Side-chain swaps in a minibinder against ribosomal protein bL25

The starting design, a 69-residue minibinder, lays two helices across the strands and loops of large ribosomal subunit protein bL25 from Cyanobacteriota. All structures and changes in binding described here are computed, not measured.

Target sequence: MSLTINASTRSPKSNNRALRRNGQIPATVYGHKGADSIAISLNAKETTTLLREATINNTMIEVNVIDGDFKGKTLLREVQNHPYKNSVYHLSFFAIESQSKIEVDIPLHFVGVPVGVKVGGGSIDTIKNFVRVACAPSNIPSSFEIDIAPLEIGKGVHVNEIAYPEGVKPVTDGTALVVTILKK

Starting design: EDFGIMADRMHRRGTRESFRRMREEVQRRRPSASEDELEDLVEGYRLQFHREFQQLSKELQELQRRLNQ

Structure prediction before any mutation:
């Protein structure tokens, strides 16, 4: 799924309260040109709509800085909420088109009914819903399916037991457990 | 390790740490501080957050330059 949002560069002379009163949210784009970053602003209502569809560290968003020299695909890296108001404080976007490799969180889908649950009366304990991987921006997996049907009570799946596609390597510790079957 | 991955990790960590500090300070002051004082604090952190992001970017440019030597 591809999402888009228009942005404007932020004036150094704008005060924080004026930006907020004008229905704008500060944000930053980085990674497009080495270590450079671009300070931008977003329309607050468009941002709320975007965030209903986007997943942090997973969803690609095309950011178009209409008064600047950036238009390209990014990953939404951080969404920071205001500490005592119901509003977004700041967003961070990582530009990915110029990267040889990126880190992305890939959702895990557990399929099947474990024998430890069906026969043994146990329960599924999901420890991780995502695994972080490194891959090229053109080669981002949508999800990993993990067959848990053969798992008995006391068994689980570790990060290094997931079948990664070519060009995709886990960043998460390979010995970490992603799912296990517990005795009730 | 790829410079792009390293730069991304550093920006993400710096962003989370800066925001954590702001949240902790707001929480520490909230029982006794007025809403105006809290608003001023948060807006001050917004400016500082921007400067810290720029400062981190400059540090990464220097690191990249040294690695290319």
């Amino acid at each position: 799924m591809s999402l888009t949002i228009n942005a404007s560069t932020r004036s150094p002379k704008s005060n924080n309260r004026a930006l907020r009163r004008n229905g704008q949210i500060p944000a930053t784009v980085y990674g497009h040109k080495g270590a450079d970053s671009i300070a931008i602003s977003l329309n607050a209502k468009e941002t709320t709509t975007l965030l209903r569809e986007a997943t942090i560290n997973n969803t690609m968003i095309e950011v178009n800085v209409i008064d600047g020299d950036f238009k390209g695909k990014t990953l939404l890296r951080e969404v920071q909420n205001h500490p005592y108001k119901n509003s977004v404080y700041h967003l961070s976007f990582f530009a990915i088109e110029s990267q040889s490799k990126i880190e992305v969180d890939i959702p895990l889908h557990f399929v099947g009914v474990p024998v430890g649950v069906k026969v043994g009366g146990g329960s599924i304990d999901t420890i991780k819903n995502f695994v972080r991987v490194a891959c090229a921006p053109s080669n981002i997996p949508s999800s990993f399916e993990i067959d848990i049907a053969p798992l008995e009570i006391g068994k689980g799946v570790h990060v290094n037991e997931i079948a990664y596609p070519e060009g995709v390597k886990p960043v998460t510790d390979g010995t970490a457990l992603v799912v296990t079957i517990l005795k009730k | 390790e790829d410079f792009g991955i390293m730069a991304d990790r550093m920006h993400r960590r710096g962003t989370r740490e800066s925001f954590r500090r702001m949240r902790e300070e707001v929480q520490r002051r909230r029982p006794s501080a007025s809403e105006d004082e809290l608003e001023d604090l948060v807006e001050g952190y917004r400016l500082q957050f921007h400067r810290e992001f720029q400062q981190l970017s400059k540090e990464l440019q220097e690191l990249q330059r040294r690695l290319n030597q």

The first helix runs from the target's Glu103, past Arg77 and Glu78, to the loop bearing Pro83 and Tyr84. The second returns past the target's basic Arg17, Arg20 and Arg10 toward Tyr30 and Ala35. Each mutant is built on the baseline, the best design so far.

The first mutant swaps Ile5, which rests against the target's Lys101 and Glu103, to Lys. It comes out behind in the prediction. The lysine keeps only the Glu103 contact, perhaps because Lys101 repels it.

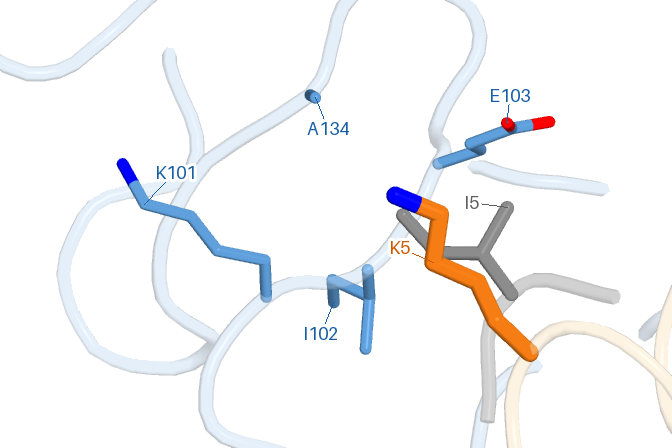
Ile5 to Lys, with the old side chain gray, the new one orange, and target residues including Lys101 and Glu103 blue. In every panel, a dashed line is a polar contact in that particular model; the description keeps to bonds found in a majority of the models.

Leu38 to Lys replaces a side chain lying against the target's Tyr84. This mutant underperforms badly in silico. Lys38 still reaches Tyr84, but the binder's Phe19 and Met22 lose the target's Tyr89, suggesting that a charge unsettles this nonpolar cluster.

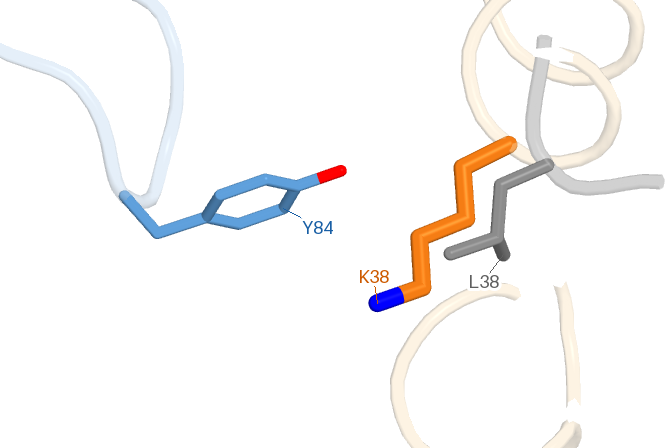
Leu38 to Lys beside target Tyr84, with the old binder overlaid on the new pose.

His50, which only grazes the target's Arg10, is swapped to Asp. The mutant comes out ahead in the prediction and becomes the baseline. Asp50 forms a salt bridge with Arg10, the likely source of the gain, and the binder's Arg23 adds a hydrogen bond to target Gln80.

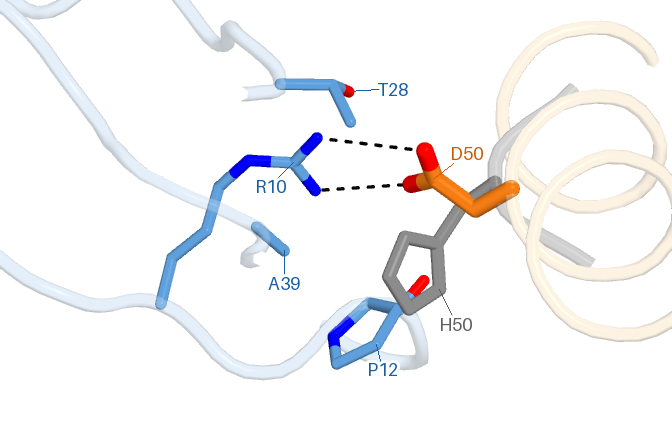
His50 to Asp, with target Arg10, Pro12 and Thr28.

The next mutant combines Arg46 to Lys, Phe53 to Asp and Gln61 to Leu. On the target, Arg46 hydrogen-bonds to Asn16 and the Pro12 and Ser14 backbones, Phe53 covers Thr28, Tyr30 and Ser37, and Gln61 skims Ala35 and Asp36. The combination underperforms in silico. Lys46 reaches the backbone of target Tyr89 and Leu61 meets Ala35, but Asp53 offers only a hydrogen bond to Ser37. Lost aromatic packing is a plausible cause, though no swap is isolated.

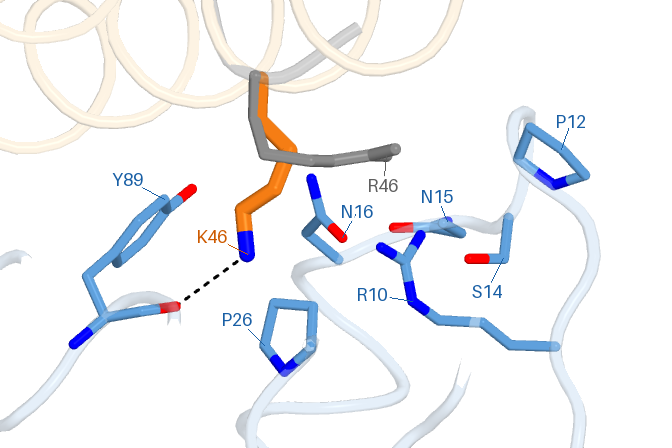
Arg46 to Lys, with target Asn16, Pro26 and Tyr89.

Arg16 to Glu, which alters the salt-bridge partner of target Glu78, is tried with Arg46 to Lys and Gln61 to Arg. The prediction puts this mutant far behind. Lys46 bonds to target His90 and Arg61 pairs with target Asp36, but Glu16 faces the like-charged Glu78. That repulsion may contribute, although the effects cannot be separated.

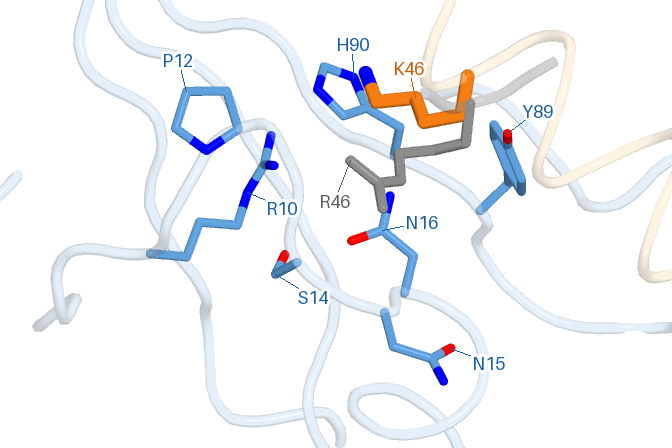
Arg46 to Lys, with target Arg10, Tyr89 and His90.

Leu38 to Val shortens the residue touching target Tyr84. It falls behind the baseline in the prediction. Val38 keeps the contact while the binder's Glu39 loses packing and a backbone hydrogen bond with Tyr84, so leucine's reach may matter as well as its nonpolar character.

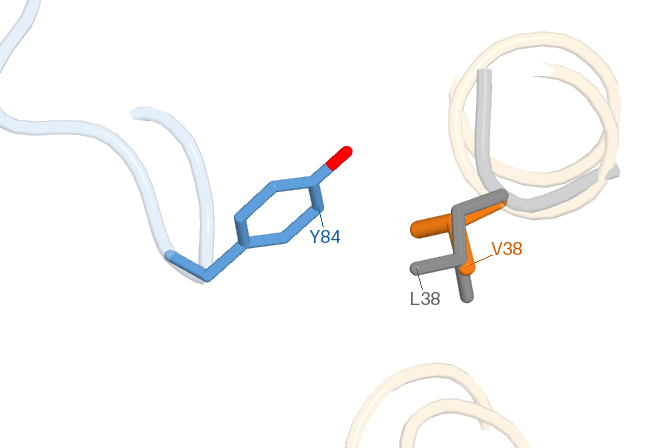
Leu38 to Val beside target Tyr84.

Arg16, paired with target Glu78, is swapped to His. In silico, the mutant underperforms. The shorter, mostly neutral histidine makes no lasting target contact, which points to the missing salt bridge.

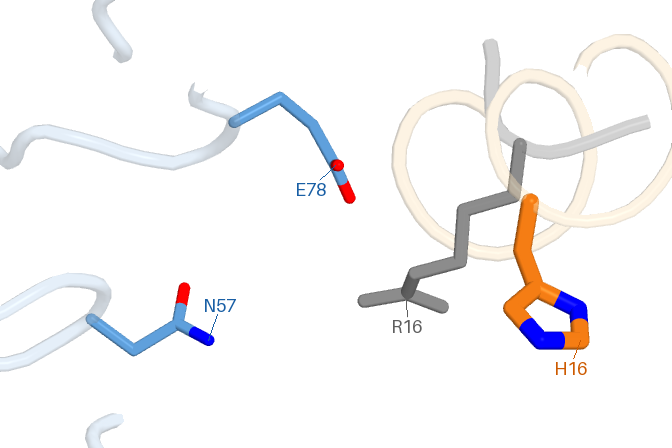
Arg16 to His, with target Asn57 and Glu78.

Arg46 to Gln changes a residue that contacts target Asn16 and Tyr89 and lies near target Arg10. It outperforms the baseline in silico and is carried forward. Gln46 stays against Asn16 and Tyr89 and hydrogen-bonds to target Arg20. A neutral amide probably suits this basic patch better than a positive charge.

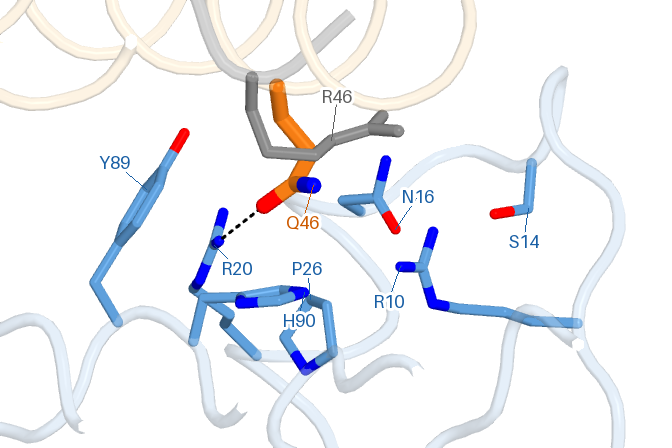
Arg46 to Gln, with target Arg10, Asn16, Arg20 and Tyr89.

His11 to Phe, Thr15 to Tyr and Val42 to Gln come together. On the target, His11 touches Tyr30, Thr15 touches Glu78, and Val42 meets Pro83 and Tyr89. The mutant comes out ahead in the prediction, and all three swaps enter the baseline. Tyr15 stretches across target Glu78, Gln80, His90, Leu91 and Ser92, hydrogen-bonding to the side chain and backbone of His90. Phe11 adds target Ala35, and Gln42 keeps valine's packing partners. The tyrosine's broad footprint is an appealing explanation, but the gain belongs to the set.

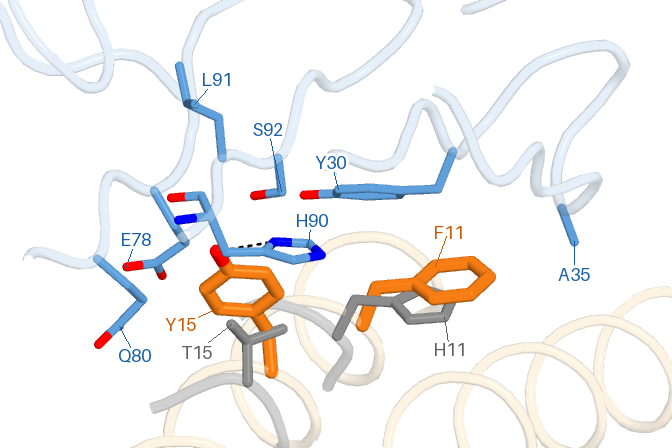
Thr15 to Tyr and His11 to Phe, with target Tyr30, Ala35, Gln80 and His90.

Another mutant joins Arg16 to Gly, Glu39 to Asp and Gln54 to Asp. Arg16 and Glu39 pair with target Glu78 and Lys85 respectively, while Gln54 brushes target Pro12 and Ser37. It underperforms by a wide margin in silico. Asp39 finds target Tyr89, Asp54 has no steady partner, and both salt bridges vanish. Their loss may share the blame with glycine's tendency to loosen helices.

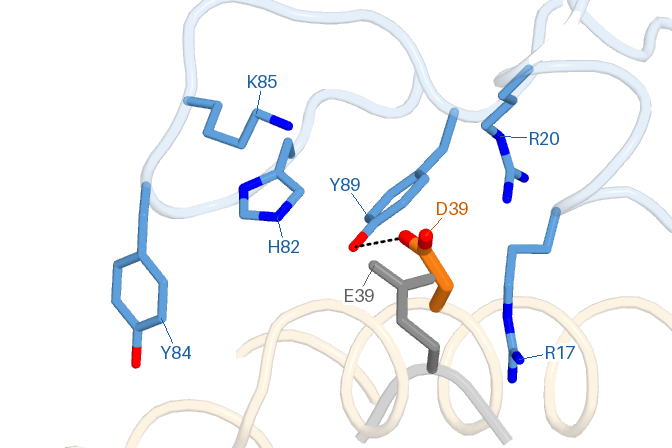
Glu39 to Asp, with target Arg17, Lys85 and Tyr89.

Tyr15, spread over the target strands around His90, is swapped to Arg. The result is far behind in the prediction. Arg15 touches only His90, without the hydrogen bonds, suggesting that the site favors tyrosine's ring and hydroxyl over mere length.

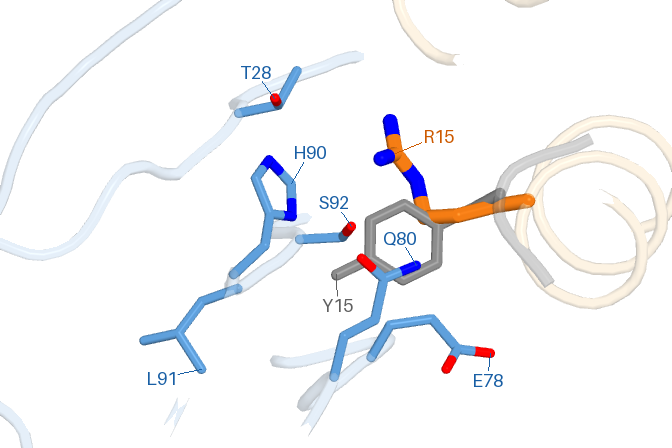
Tyr15 to Arg, with target Glu78, Gln80, His90 and Ser92.

Met22 to Leu alters a residue nestled against target Pro83 and Tyr89. In silico it underperforms heavily. Leu22 keeps both partners, so its own contacts do not explain the drop, though the binder's Arg23 loses a bond to the backbone of target Asn81.

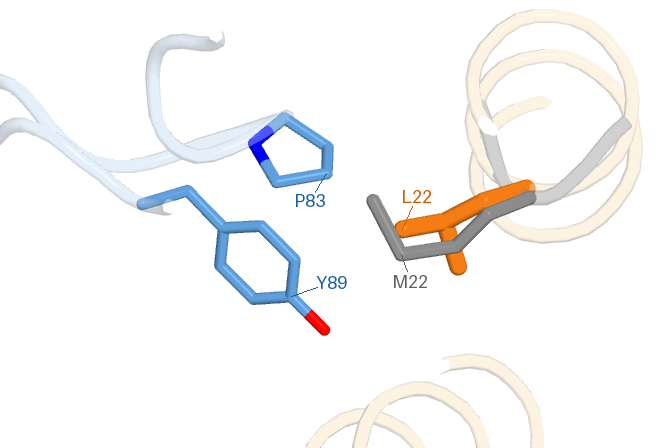
Met22 to Leu, with target Pro83 and Tyr89.

Phe49, which leans on target His90, is swapped to Arg. This mutant lands far behind in the prediction. Arg49 retains His90 and bonds to target Gln80, while the binder's Tyr15 shifts from target Glu78 and Gln80 toward Thr28 and Tyr30. The arginine may be displacing the tyrosine.

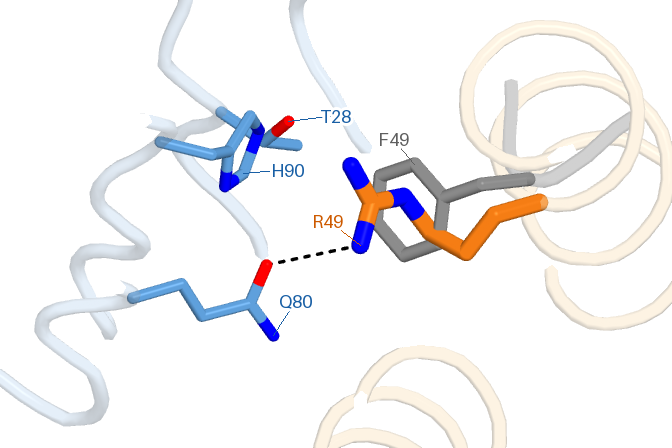
Phe49 to Arg, with target Thr28, Gln80 and His90.

Leu60 to Phe enlarges a residue in faint contact with target Ala35. The mutant underperforms in silico. Phe60 reaches target Gly31, but the binder's Phe3 and Phe11 both lose Ala35, possibly through crowding.

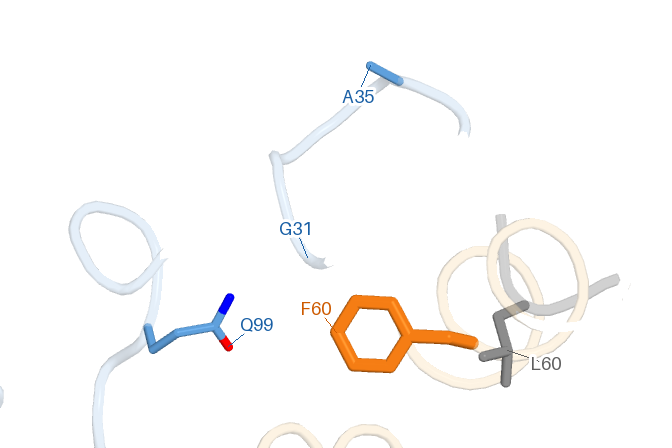
Leu60 to Phe, with target Gly31, Ala35 and Gln99.

Phe11, set against target Tyr30 and Ala35, is swapped to Thr. The prediction places it far behind the baseline. Thr11 keeps only Tyr30, and the binder's Phe3 and Asp8 also lose packing, so the large ring probably supports its neighbors.

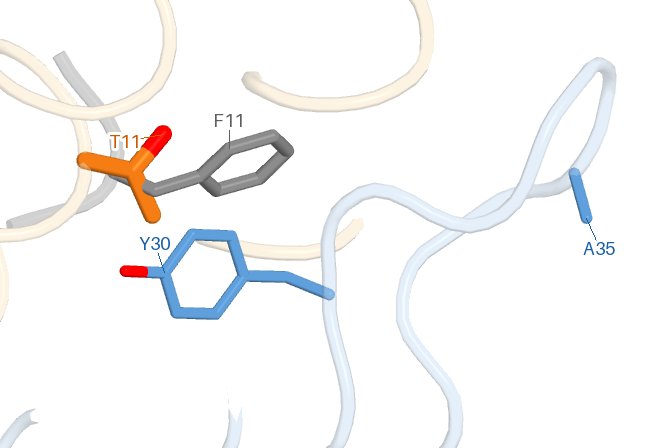
Phe11 to Thr, with target Tyr30 and Ala35.

Ile5 to Lys recurs on the current baseline, where Ile5 still touches target Lys101 and Glu103. Here it underperforms severely in silico. The Lys101 contact again disappears, and the binder's Arg12 loses its salt bridge to Glu103, which may explain the larger penalty.

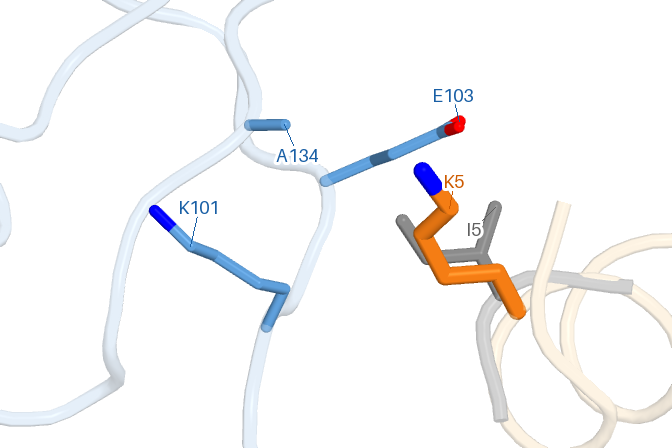
Ile5 to Lys, with target Lys101, Glu103 and Ala134.

Phe3 to Tyr, Arg12 to Tyr and Glu43 to Gly are made together. On the target, Phe3 covers Gly34 and Ala35, Arg12 lies along Arg77 and pairs with Glu103, and Glu43 hydrogen-bonds to Asn16. The mutant comes out far behind in the prediction. Both tyrosines make only glancing contact and Gly43 has no stable partner, so any of the swaps could be responsible.

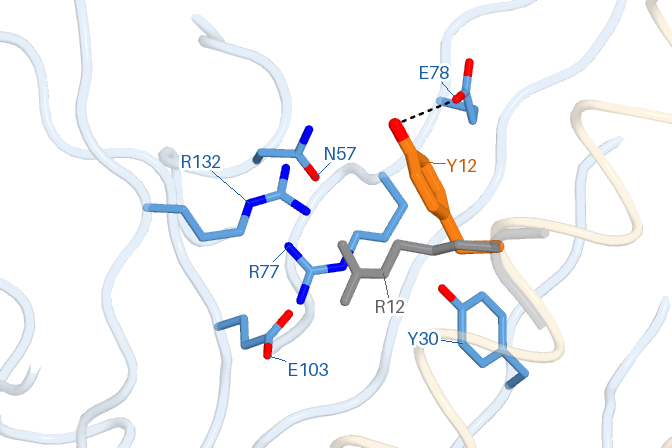
Arg12 to Tyr, with target Arg77, Glu78, Glu103 and Arg132.

The best design overall carries His11 to Phe, Thr15 to Tyr, Val42 to Gln, Arg46 to Gln and His50 to Asp. It far outperforms the starting design in silico, and its interface is predicted with confidence.

Final design: EDFGIMADRMFRRGYRESFRRMREEVQRRRPSASEDELEDLQEGYQLQFDREFQQLSKELQELQRRLNQ

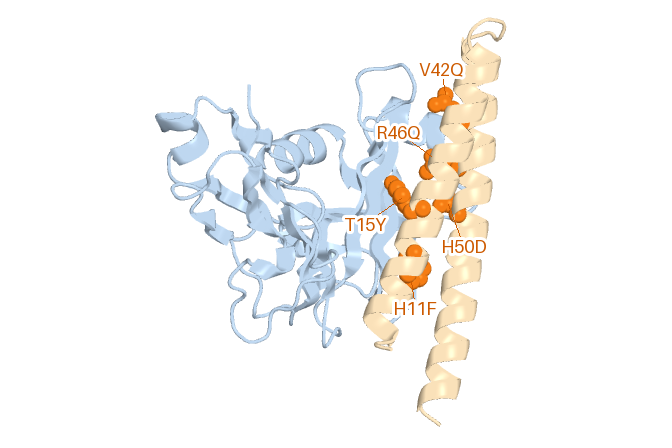
The whole final complex, with the target pale blue, the binder pale orange and the swapped side chains as orange spheres.

Against this target, the predictions favor a binder with an aromatic core: Tyr15 and Phe49 at the target's His90, and Phe11 and probably Phe53 at its Tyr30. Nonpolar residues flank that core, with Ile5 beside target Lys101, Met22 against target Pro83 and Tyr89, and Leu38 against target Tyr84. The favored polar residues complement the local charge: Arg16 for target Glu78, Asp50 for target Arg10, and neutral Gln46 near target Arg20. Support for the binder's Arg12, Glu39, Gln42 and Glu43 is weaker, since they are changed only in combination.

The predictions disfavor positive charge at binder positions 5, 15, 38, 46 and 49, a small residue at 11, extra bulk at 60 and loss of the salt bridge at 16. Even the conservative swaps at 22 and 38 weaken predicted binding, so shape appears to matter there alongside hydrophobicity.